Q: The target is the cold shock domain-containing protein from Salibacter. All structures and binding effects discussed here are computed, not measured.

Target sequence: MIGKCKKIDRESGIGYIENENGFIYGFDLDDPSNKSIKTNDTVEFDPVQIAYTNDKMATEIKVIDVES

Starting nanobody, numbered sequentially: EVQLVESGGGVVQPGGSLRLSCAASGSSATIRFAAWYRQAPGKQRELVALIFKGGNTKSADSVKGRFTISRVNAKDTVYLQMNSLRPEDTALYYCYMYLRISSTRTAYWGQGTLVTVSS

A model of the two together, with the target as the first chain:
């Protein structure tokens, strides 16, 4: 799935990716594999629904396009 | 095969403490995130606490300040420290782990461990 990093919330330690349909996916800022992700980066990721909630996560995040 | 093995449930008086543990066995798969859920009789299963791969956590409002989720990276073990237990915390507690194995996303559930809080 493709999306854009819209927000980095350092108080919660959670970043947020928005896909083309406006859905929001959270990711952990302290995961070493996520350290390079910046606001406005375009990313490819695997979406996950958190069971018994309305919350979603992004996993396996890769920055794919830095010009926007 | 990955199996989640829960332990630490039991009977405790109000105000008491319990520590639940959950170990993933059978694989060295990487935990992407893990959680504890609970289900009281006649109610839907609910998220209690979640821990991300990087160590950040989220908790349900009903348990904030009382329950703490944690993990040990080297052992693929997740804990729930439960303090100041109340009768309404009585439930079957389930371990949940989201693991990535190869190109497939796979969620695993434990069988549940019973916590009873009564005087």
């Amino acid at each position: 799935m493709i999306g854009k990093c819209k927000k980095i919330d350092r108080e919660s330690g959670i970043g947020y990716i928005e896909n083309e349909n406006g859905f929001i996916y959270g990711f952990d800022l302290d995961d070493p594999s996520n350290k390079s992700i910046k606001t406005n980066d375009t990313v490819e990721f695997d979406p996950v629904q958190i069971a018994y909630t309305n919350d979603k996560m992004a996993t396996e995040i890769k920055v794919i396009d830095v010009e926007s | 095969e990955v199996q989640l093995v829960e332990s630490g449930g039991g009977v405790v008086q109000p105000g008491g403490s319990l520590r639940l543990s959950c170990a993933a066995s059978g694989s060295s798969a990487t935990i992407r995130f893990a959680a504890w859920y609970r289900q009281a009789p006649g109610k839907q299963r609910e998220l209690v606490a979640l821990i991300f791969k990087g160590g950040n956590t989220k908790s349900a409002d009903s348990v904030k300040g009382r329950f703490t989720i944690s993990r040990v990276n080297a052992k693929d073990t997740v804990y729930l420290q439960m303090n100041s237990l109340r009768p309404e915390d009585t439930a079957l507690y389930y371990c949940y782990m989201y693991l990535r194995i190869s190109s497939t996303r796979t969620a695993y559930w434990g069988q549940g461990t019973l916590v009873t809080v009564s005087s």

Does mutating arginine 32 to leucine together with leucine 99 to valine make the binder bind better?

A: Yes, predicted binding goes up by a large margin, and both mutations are carried forward. In CDR1, Arg32 forms a salt bridge with the target's Glu60; Leu32 only brushes Thr59 and Glu60. Residue 99, in CDR3, has no steady target contact before or after. Perhaps Arg32 was dispensable because the binder's Arg100 also pairs with Glu60.

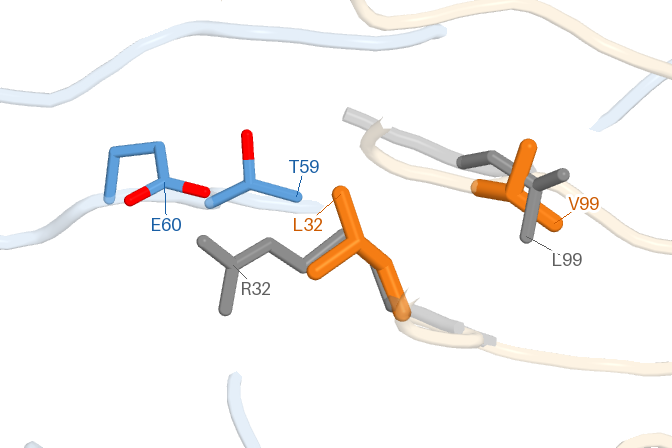
Arginine 32 to leucine and leucine 99 to valine near the target's Thr59 and Glu60, with old side chains gray, new ones orange and target residues blue. Dashes in these pictures mark polar contacts in a single prediction; the discussion ignores those that don't recur across predictions.

Q: Is phenylalanine 33 to tryptophan, with phenylalanine 52 to serine, asparagine 56 to aspartate and tyrosine 96 to phenylalanine, a gain-of-affinity change?

A: No, it sharply reduces predicted affinity. Phe33 in CDR1 touches the target's Met57, and Phe52 in CDR2 covers Ile14, Asp28 and Met57. Asn56, also CDR2, hydrogen-bonds to Asp28 and Asp30, while Tyr96 in CDR3 grazes Ala51. The mutant has no reliable modelled pose, so its contacts can't be read. Asp56 would probably be repelled by the target's aspartates, but the four mutations can't be separated.

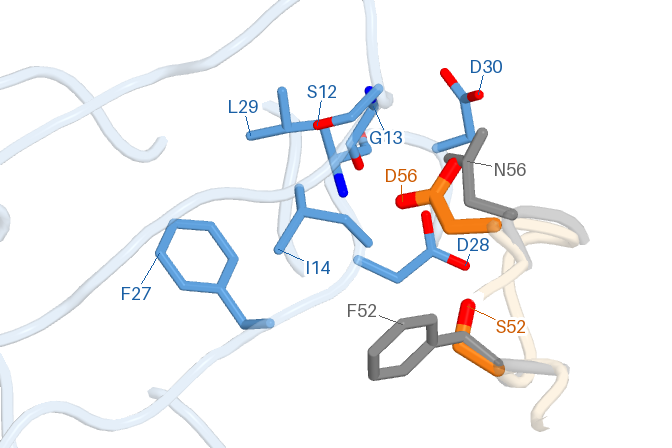
Asparagine 56 to aspartate and phenylalanine 52 to serine, laid onto the earlier design's pose, near the target's Gly13, Ile14, Asp28 and Asp30.

Q: Determine whether binding rises after phenylalanine 52 to leucine plus glycine 54 to leucine.

A: It falls steeply, by prediction. Phe52 sits against Ile14, Asp28 and Met57, and Gly54, its CDR2 neighbor, hydrogen-bonds to Asp28 through its backbone. No dependable pose emerges for the mutant. Leu54 may add bulk where glycine has no side chain, though either mutation could be responsible.

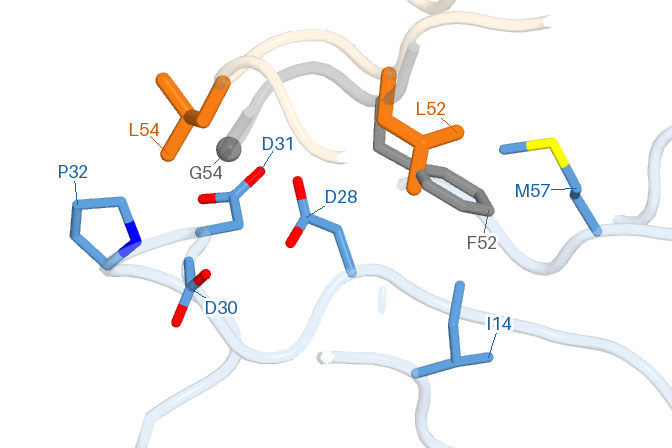
Glycine 54 to leucine and phenylalanine 52 to leucine near the target's Ile14, Asp28 and Met57.

Q: With glycine 54 to glutamate, asparagine 56 to histidine, tyrosine 96 to isoleucine and tyrosine 98 to valine, is binding tightened or loosened?

A: Loosened, and greatly, by the look of the predictions. At stake are the bonds of Gly54 and Asn56 to Asp28, the light touch of Tyr96 on Ala51, and the contact of Tyr98, in CDR3, with Val48. The mutant's pose is too uncertain to show what replaces them. Glu54 would bring negative charge towards Asp28, a likely but unisolated problem.

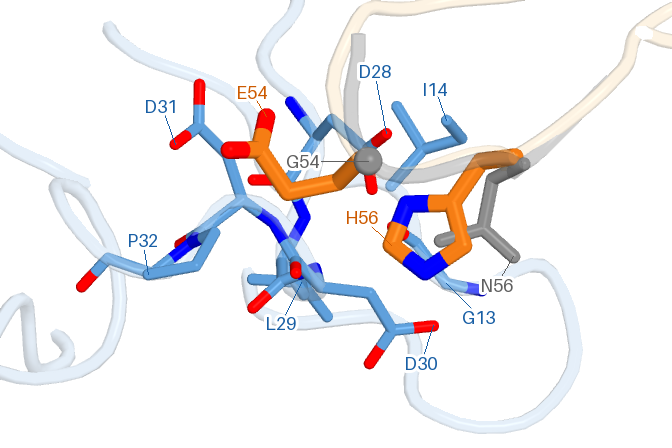
Asparagine 56 to histidine and glycine 54 to glutamate, laid onto the earlier design's pose, near the target's Gly13, Asp28 and Asp30.

Q: Is the effect of leucine 50 to phenylalanine plus asparagine 56 to isoleucine positive, negative, or null?

A: Negative, and strongly so in the predictions. Phe50, in CDR2, still rests on the target's Ile50. Ile56 touches Gly13, Ile14, Asp28 and Asp30 but makes none of asparagine's hydrogen bonds. Phe33 gains Ile50, while Arg100 loses its close packing with Glu60. A greasy side chain facing two aspartates is a plausible reason, but Phe50 may contribute.

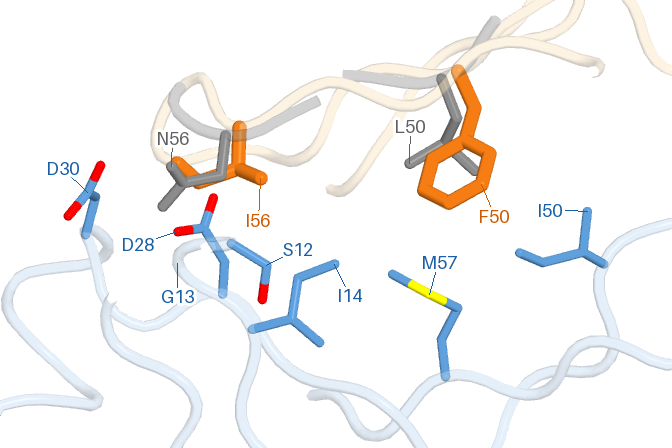
Asparagine 56 to isoleucine and leucine 50 to phenylalanine near the target's Gly13, Asp28, Asp30 and Ile50.

Q: What is the net effect when the running best takes phenylalanine 52 to tyrosine, glycine 54 to asparagine, lysine 58 to aspartate and tyrosine 98 to isoleucine?

A: A large net loss in predicted binding. Phe52, Gly54 and Tyr98 have the contacts already described; Lys58, in CDR2, lightly touches the target's Asp55. The mutant again lacks a trustworthy pose. Asp58 would put like charge near Asp55, which may hurt, but no single mutation can be blamed.

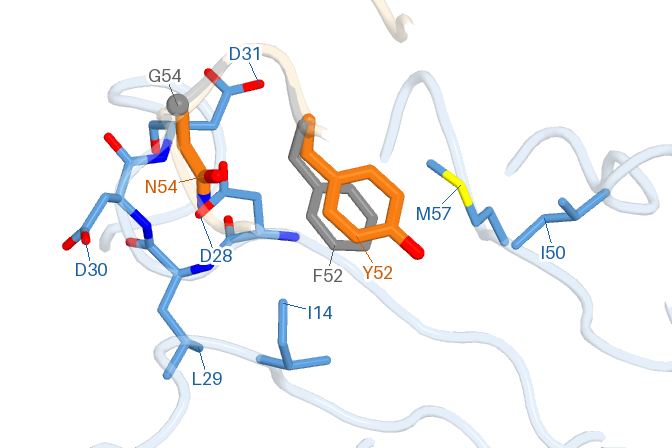
Phenylalanine 52 to tyrosine and glycine 54 to asparagine, laid onto the earlier design's pose, near the target's Ile14, Asp28 and Met57.

Q: Does combining asparagine 56 to threonine, lysine 58 to leucine, arginine 105 to histidine and alanine 107 to arginine make the binder bind better?

A: Yes, predicted binding improves, and all four mutations join the running best. Thr56 keeps side-chain hydrogen bonds to Asp28 and Asp30 and contact with Gly13. Leu58 now meets Ile14. In CDR3, His105 gives up arginine's salt bridge with Asp46 but still touches Asp46 and hydrogen-bonds to Glu60; Arg107 grazes Val48, where Ala107 had no steady contact. Leu58's hydrophobic match with Ile14 may help, though the credit is shared.

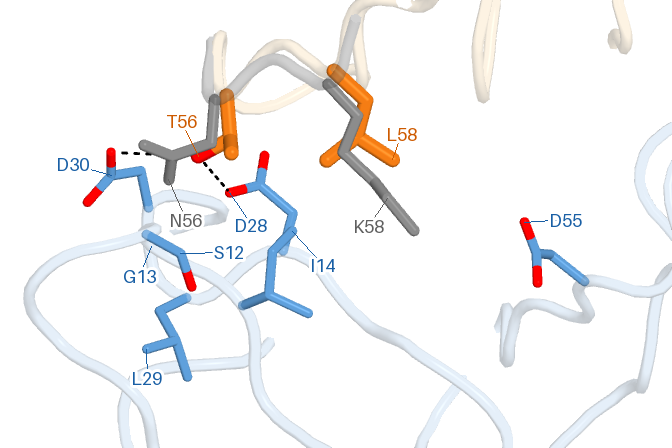
Asparagine 56 to threonine and lysine 58 to leucine near the target's Gly13, Ile14, Asp28 and Asp30.

Q: Is phenylalanine 52 to tryptophan a gain-of-affinity mutation?

A: No, predicted affinity drops sharply. Trp52 keeps Phe52's contacts with Ile14, Asp28 and Met57, but elsewhere Leu32 loses Thr59, Thr56 loses Gly13 and Arg100 loses its packing on Glu60. Tryptophan's larger ring system may disturb the surrounding fit.

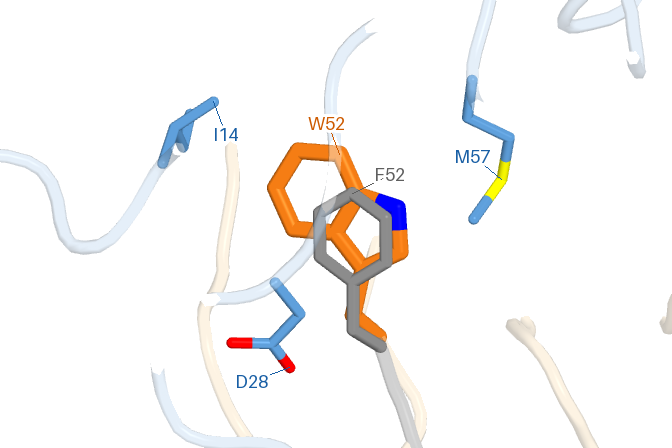
Phenylalanine 52 to tryptophan near the target's Ile14, Asp28 and Met57.

Q: Determine whether binding rises after threonine 30 to isoleucine, threonine 56 to serine, leucine 58 to isoleucine and histidine 105 to arginine.

A: It falls, with a large predicted loss. Residue 30, in CDR1, has no steady contact either way. Ser56 keeps both aspartate bonds but not the Gly13 contact, and Ile58 loses Ile14. Arg105 regains the salt bridge with Asp46 but leaves Glu60, while Leu32 and Arg100 lose contacts with Thr59 and Glu60. Isoleucine's different shape may explain the gap at 58, but the overall loss can't be assigned.

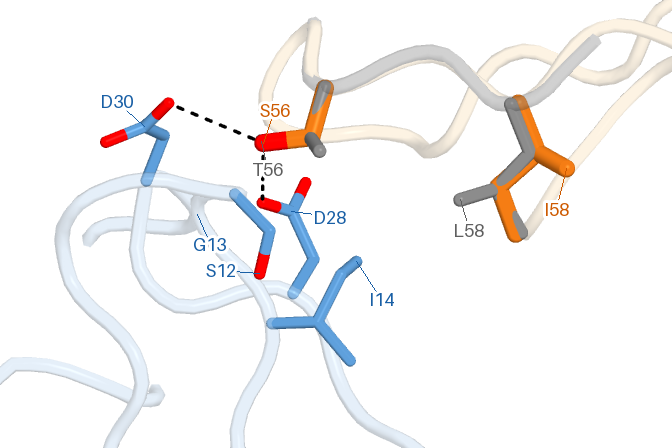
Threonine 56 to serine and leucine 58 to isoleucine near the target's Gly13, Ile14, Asp28 and Asp30.

Q: With leucine 50 to phenylalanine, glycine 54 to arginine, tyrosine 98 to histidine and arginine 107 to phenylalanine, is binding tightened or loosened?

A: Much loosened, the predictions suggest. Before the change, Leu50 meets Ile50 and Met57, Gly54's backbone bonds to Asp28, Tyr98 meets Val48, and Arg107 grazes it. The mutant's contacts can't be modelled with confidence. Arg54's positive charge might seem suited to nearby aspartates, but its size may be a problem; the combination leaves that unsettled.

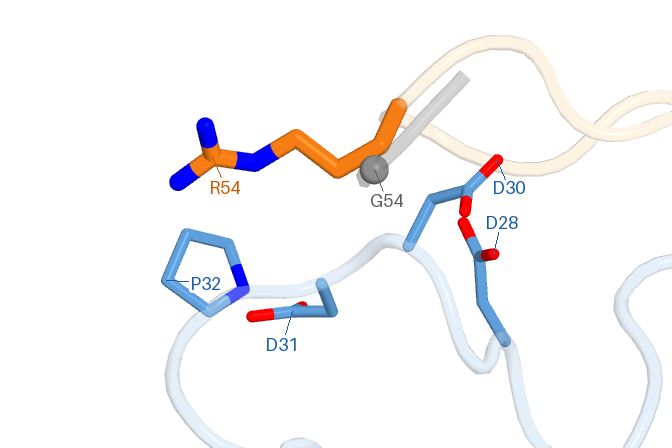
Glycine 54 to arginine near the target's Asp28, Asp30 and Asp31.

Q: Is the effect of threonine 56 to serine, on its own, positive, negative, or null?

A: Negative, with a large predicted drop. Yet Ser56 keeps the hydrogen bonds to Asp28 and Asp30 and the Gly13 contact, and adds a side-chain bond to Gly13's backbone. The only listed loss is His105's contact with Asp46. These contacts don't account for so large a fall; serine's missing methyl group may matter.

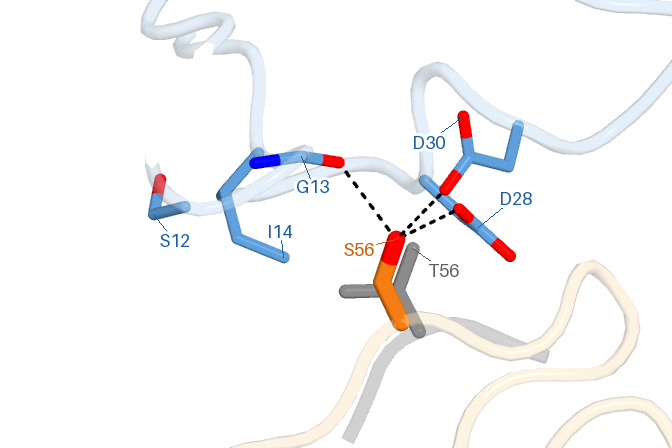
Threonine 56 to serine near the target's Gly13, Ile14, Asp28 and Asp30.

Q: What is the net effect when the running best takes phenylalanine 33 to isoleucine?

A: A net gain in predicted binding, so Ile33 is carried forward. Phe33 touches Val48 and Met57; Ile33 touches Met57 and Thr59. Nearby, Leu32 now packs against Glu60 and Tyr98 gains a hydrogen bond to Asp46. The smaller side chain may let its neighbors settle closer.

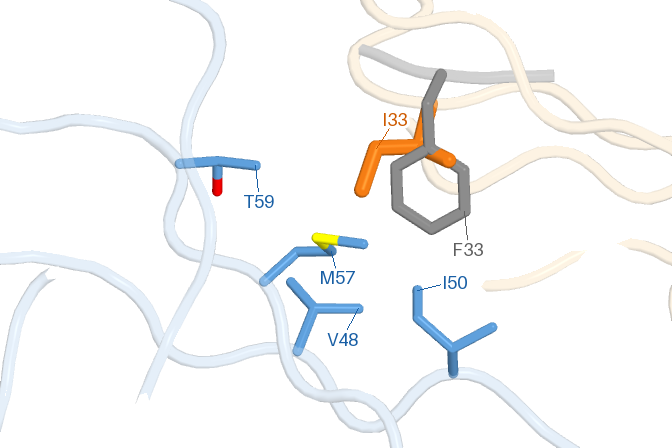
Phenylalanine 33 to isoleucine near the target's Val48, Met57 and Thr59.

Q: Does leucine 32 to tyrosine plus phenylalanine 52 to glutamate make the binder bind better?

A: No, it binds far worse by prediction. Leu32 rests on Thr59 and Glu60, and Phe52 on Ile14, Asp28 and Met57. There is no reliable mutant pose to compare. Glu52 would swap a hydrophobic ring for negative charge beside Asp28, a probable liability, although Tyr32 is not cleared.

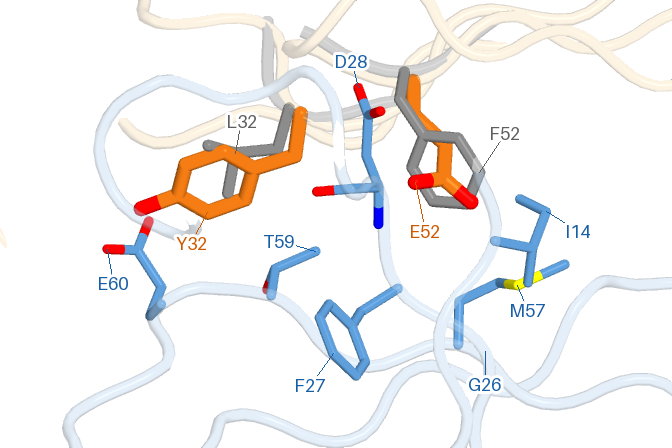
Phenylalanine 52 to glutamate and leucine 32 to tyrosine, laid onto the earlier design's pose, near the target's Ile14, Asp28, Met57 and Thr59.

Q: Now that residue 33 is isoleucine, is phenylalanine 52 to tryptophan a gain-of-affinity mutation?

A: No, it again greatly reduces predicted affinity. Trp52 retains Ile14, Asp28 and Met57 and even adds Phe27. However, Leu32 loses Thr59 and Glu60, and Tyr98 loses its bond to Asp46. As before, tryptophan's extra size may cost more around it than it earns directly.

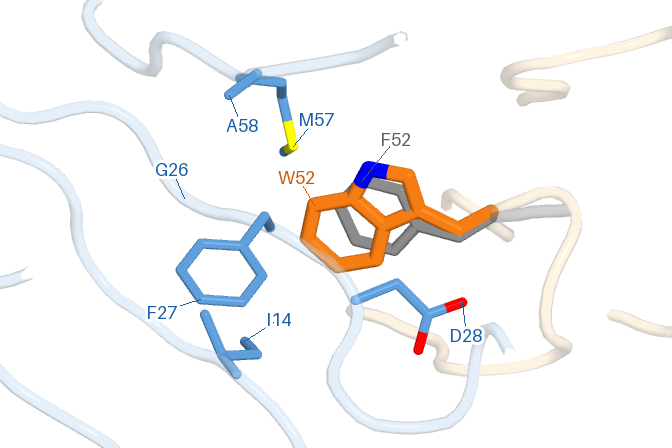
Phenylalanine 52 to tryptophan near the target's Ile14, Phe27, Asp28 and Met57.

Q: Determine whether binding rises after leucine 50 to phenylalanine alone.

A: It falls, a plain predicted loss. Phe50 trades Ile50 for Met57. Ile33 gains Val48 and Phe52 gains Phe27, but both Phe52 and Leu58 lose Ile14. The larger aromatic ring probably displaces its CDR2 neighbors.

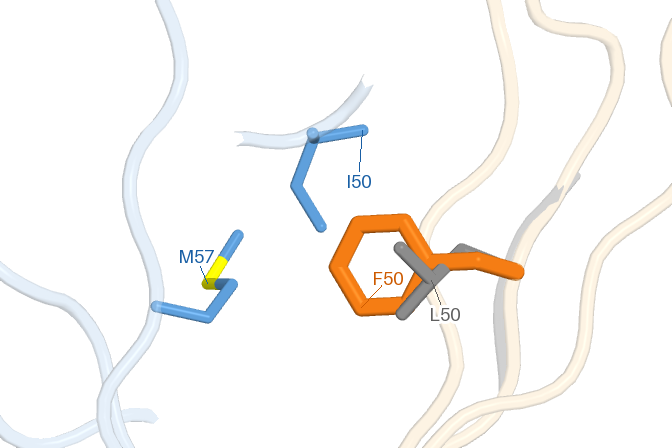
Leucine 50 to phenylalanine near the target's Ile50 and Met57.

Q: With leucine 32 to proline, isoleucine 33 to phenylalanine, histidine 105 to arginine and arginine 107 to glutamate, is binding tightened or loosened?

A: Strongly loosened, as predicted. Pro32 only skims Thr59, and Phe33 returns to Val48, leaving Met57 and Thr59. Arg105 forms a salt bridge with Asp46 but drops Glu60; Glu107 grazes Gln49 alone. Bonds from Gly55's backbone to Asp28 and from Tyr98 to Asp46 also vanish. Proline's rigidity may disturb CDR1, but the mutations are not separable.

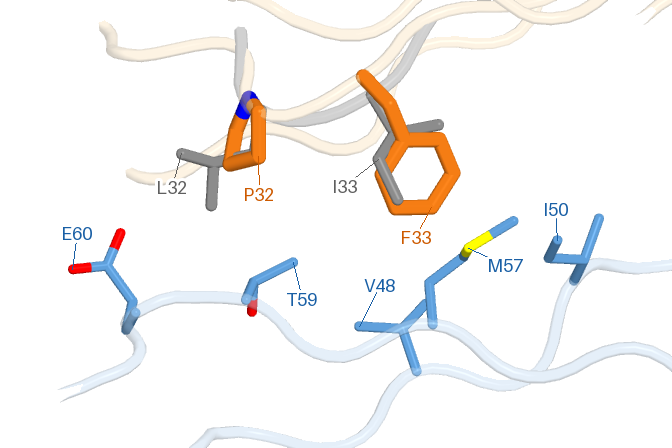
Isoleucine 33 to phenylalanine and leucine 32 to proline near the target's Val48, Met57, Thr59 and Glu60.

Q: Is the effect of isoleucine 33 to methionine positive, negative, or null?

A: Negative, and large in the predictions. Met33 merely grazes Val48, giving up Met57 and Thr59. Leu32 loses Glu60, Leu58 loses Ile14, and Tyr98 loses its Asp46 bond. Methionine's longer, more flexible chain may fill this spot less well.

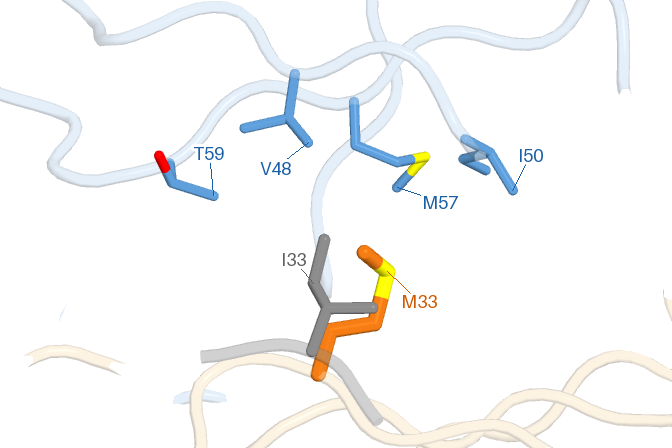
Isoleucine 33 to methionine near the target's Val48, Met57 and Thr59.

Q: What is the net effect when the running best takes leucine 32 to valine plus tyrosine 98 to tryptophan?

A: A large net loss in predicted binding. Leu32 covers Thr59 and Glu60; Tyr98 bonds to Asp46 and rests on Val48. The mutant gives no dependable pose. Tryptophan's greater bulk may not fit at 98, but Val32 could also contribute.

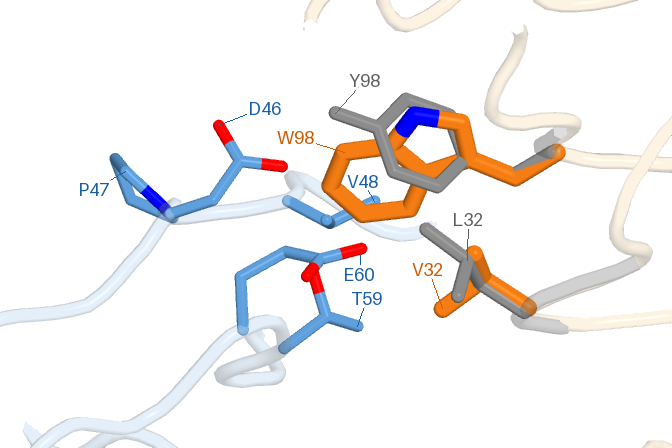
Tyrosine 98 to tryptophan and leucine 32 to valine, laid onto the earlier design's pose, near the target's Asp46, Val48, Thr59 and Glu60.

Q: Which design ends up best?

A: The one that gained Ile33, which also carries Leu32, Thr56, Leu58, Val99, His105 and Arg107. It is predicted to bind far better than the start.

Best design: EVQLVESGGGVVQPGGSLRLSCAASGSSATILIAAWYRQAPGKQRELVALIFKGGTTLSADSVKGRFTISRVNAKDTVYLQMNSLRPEDTALYYCYMYVRISSTHTRYWGQGTLVTVSS

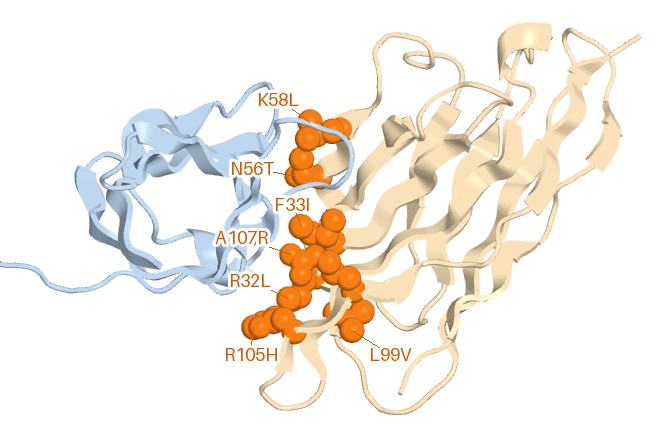
The whole final complex, with the target pale blue, the binder pale orange and the side chains that differ from the start shown as orange spheres.

Q: So what does this target want from a binder?

A: The predictions favor a hydrophobic CDR2 patch beside an acid-binding edge. Phe52 belongs over Ile14 and Met57: tryptophan fails alone in two backgrounds, while serine, leucine, tyrosine and glutamate fail only in combinations. Leu50 is favored over phenylalanine, and Leu58 suits Ile14.

Around Asp28 and Asp30, position 56 wants a small hydrogen-bonding side chain. Threonine is favored, and serine alone falls well short, so hydrogen bonds are not the whole story. Glycines 54 and 55 offer backbone bonds to Asp28; every replacement at 54 fares badly, always with other mutations. Lys53 pairs with Asp31 and was never varied. Added negative charge near these aspartates looks unwise.

In CDR1, position 33 favors isoleucine over phenylalanine or methionine, and leucine serves at 32. In CDR3, Tyr98 reaches Asp46 and Val48, His105 touches Asp46 and Glu60, and the unvaried Arg100 pairs with Glu60. Evidence at 32, 98 and 105 comes only from combined mutations. The framework's Tyr37, Arg45, Leu47 and Trp109, also unvaried, cover the target's Ala51, Tyr52 and Thr53 and seem worth keeping.

Above all, the predictions warn against judging a mutation by its own contacts: a larger side chain can keep them all while its neighbors lose theirs.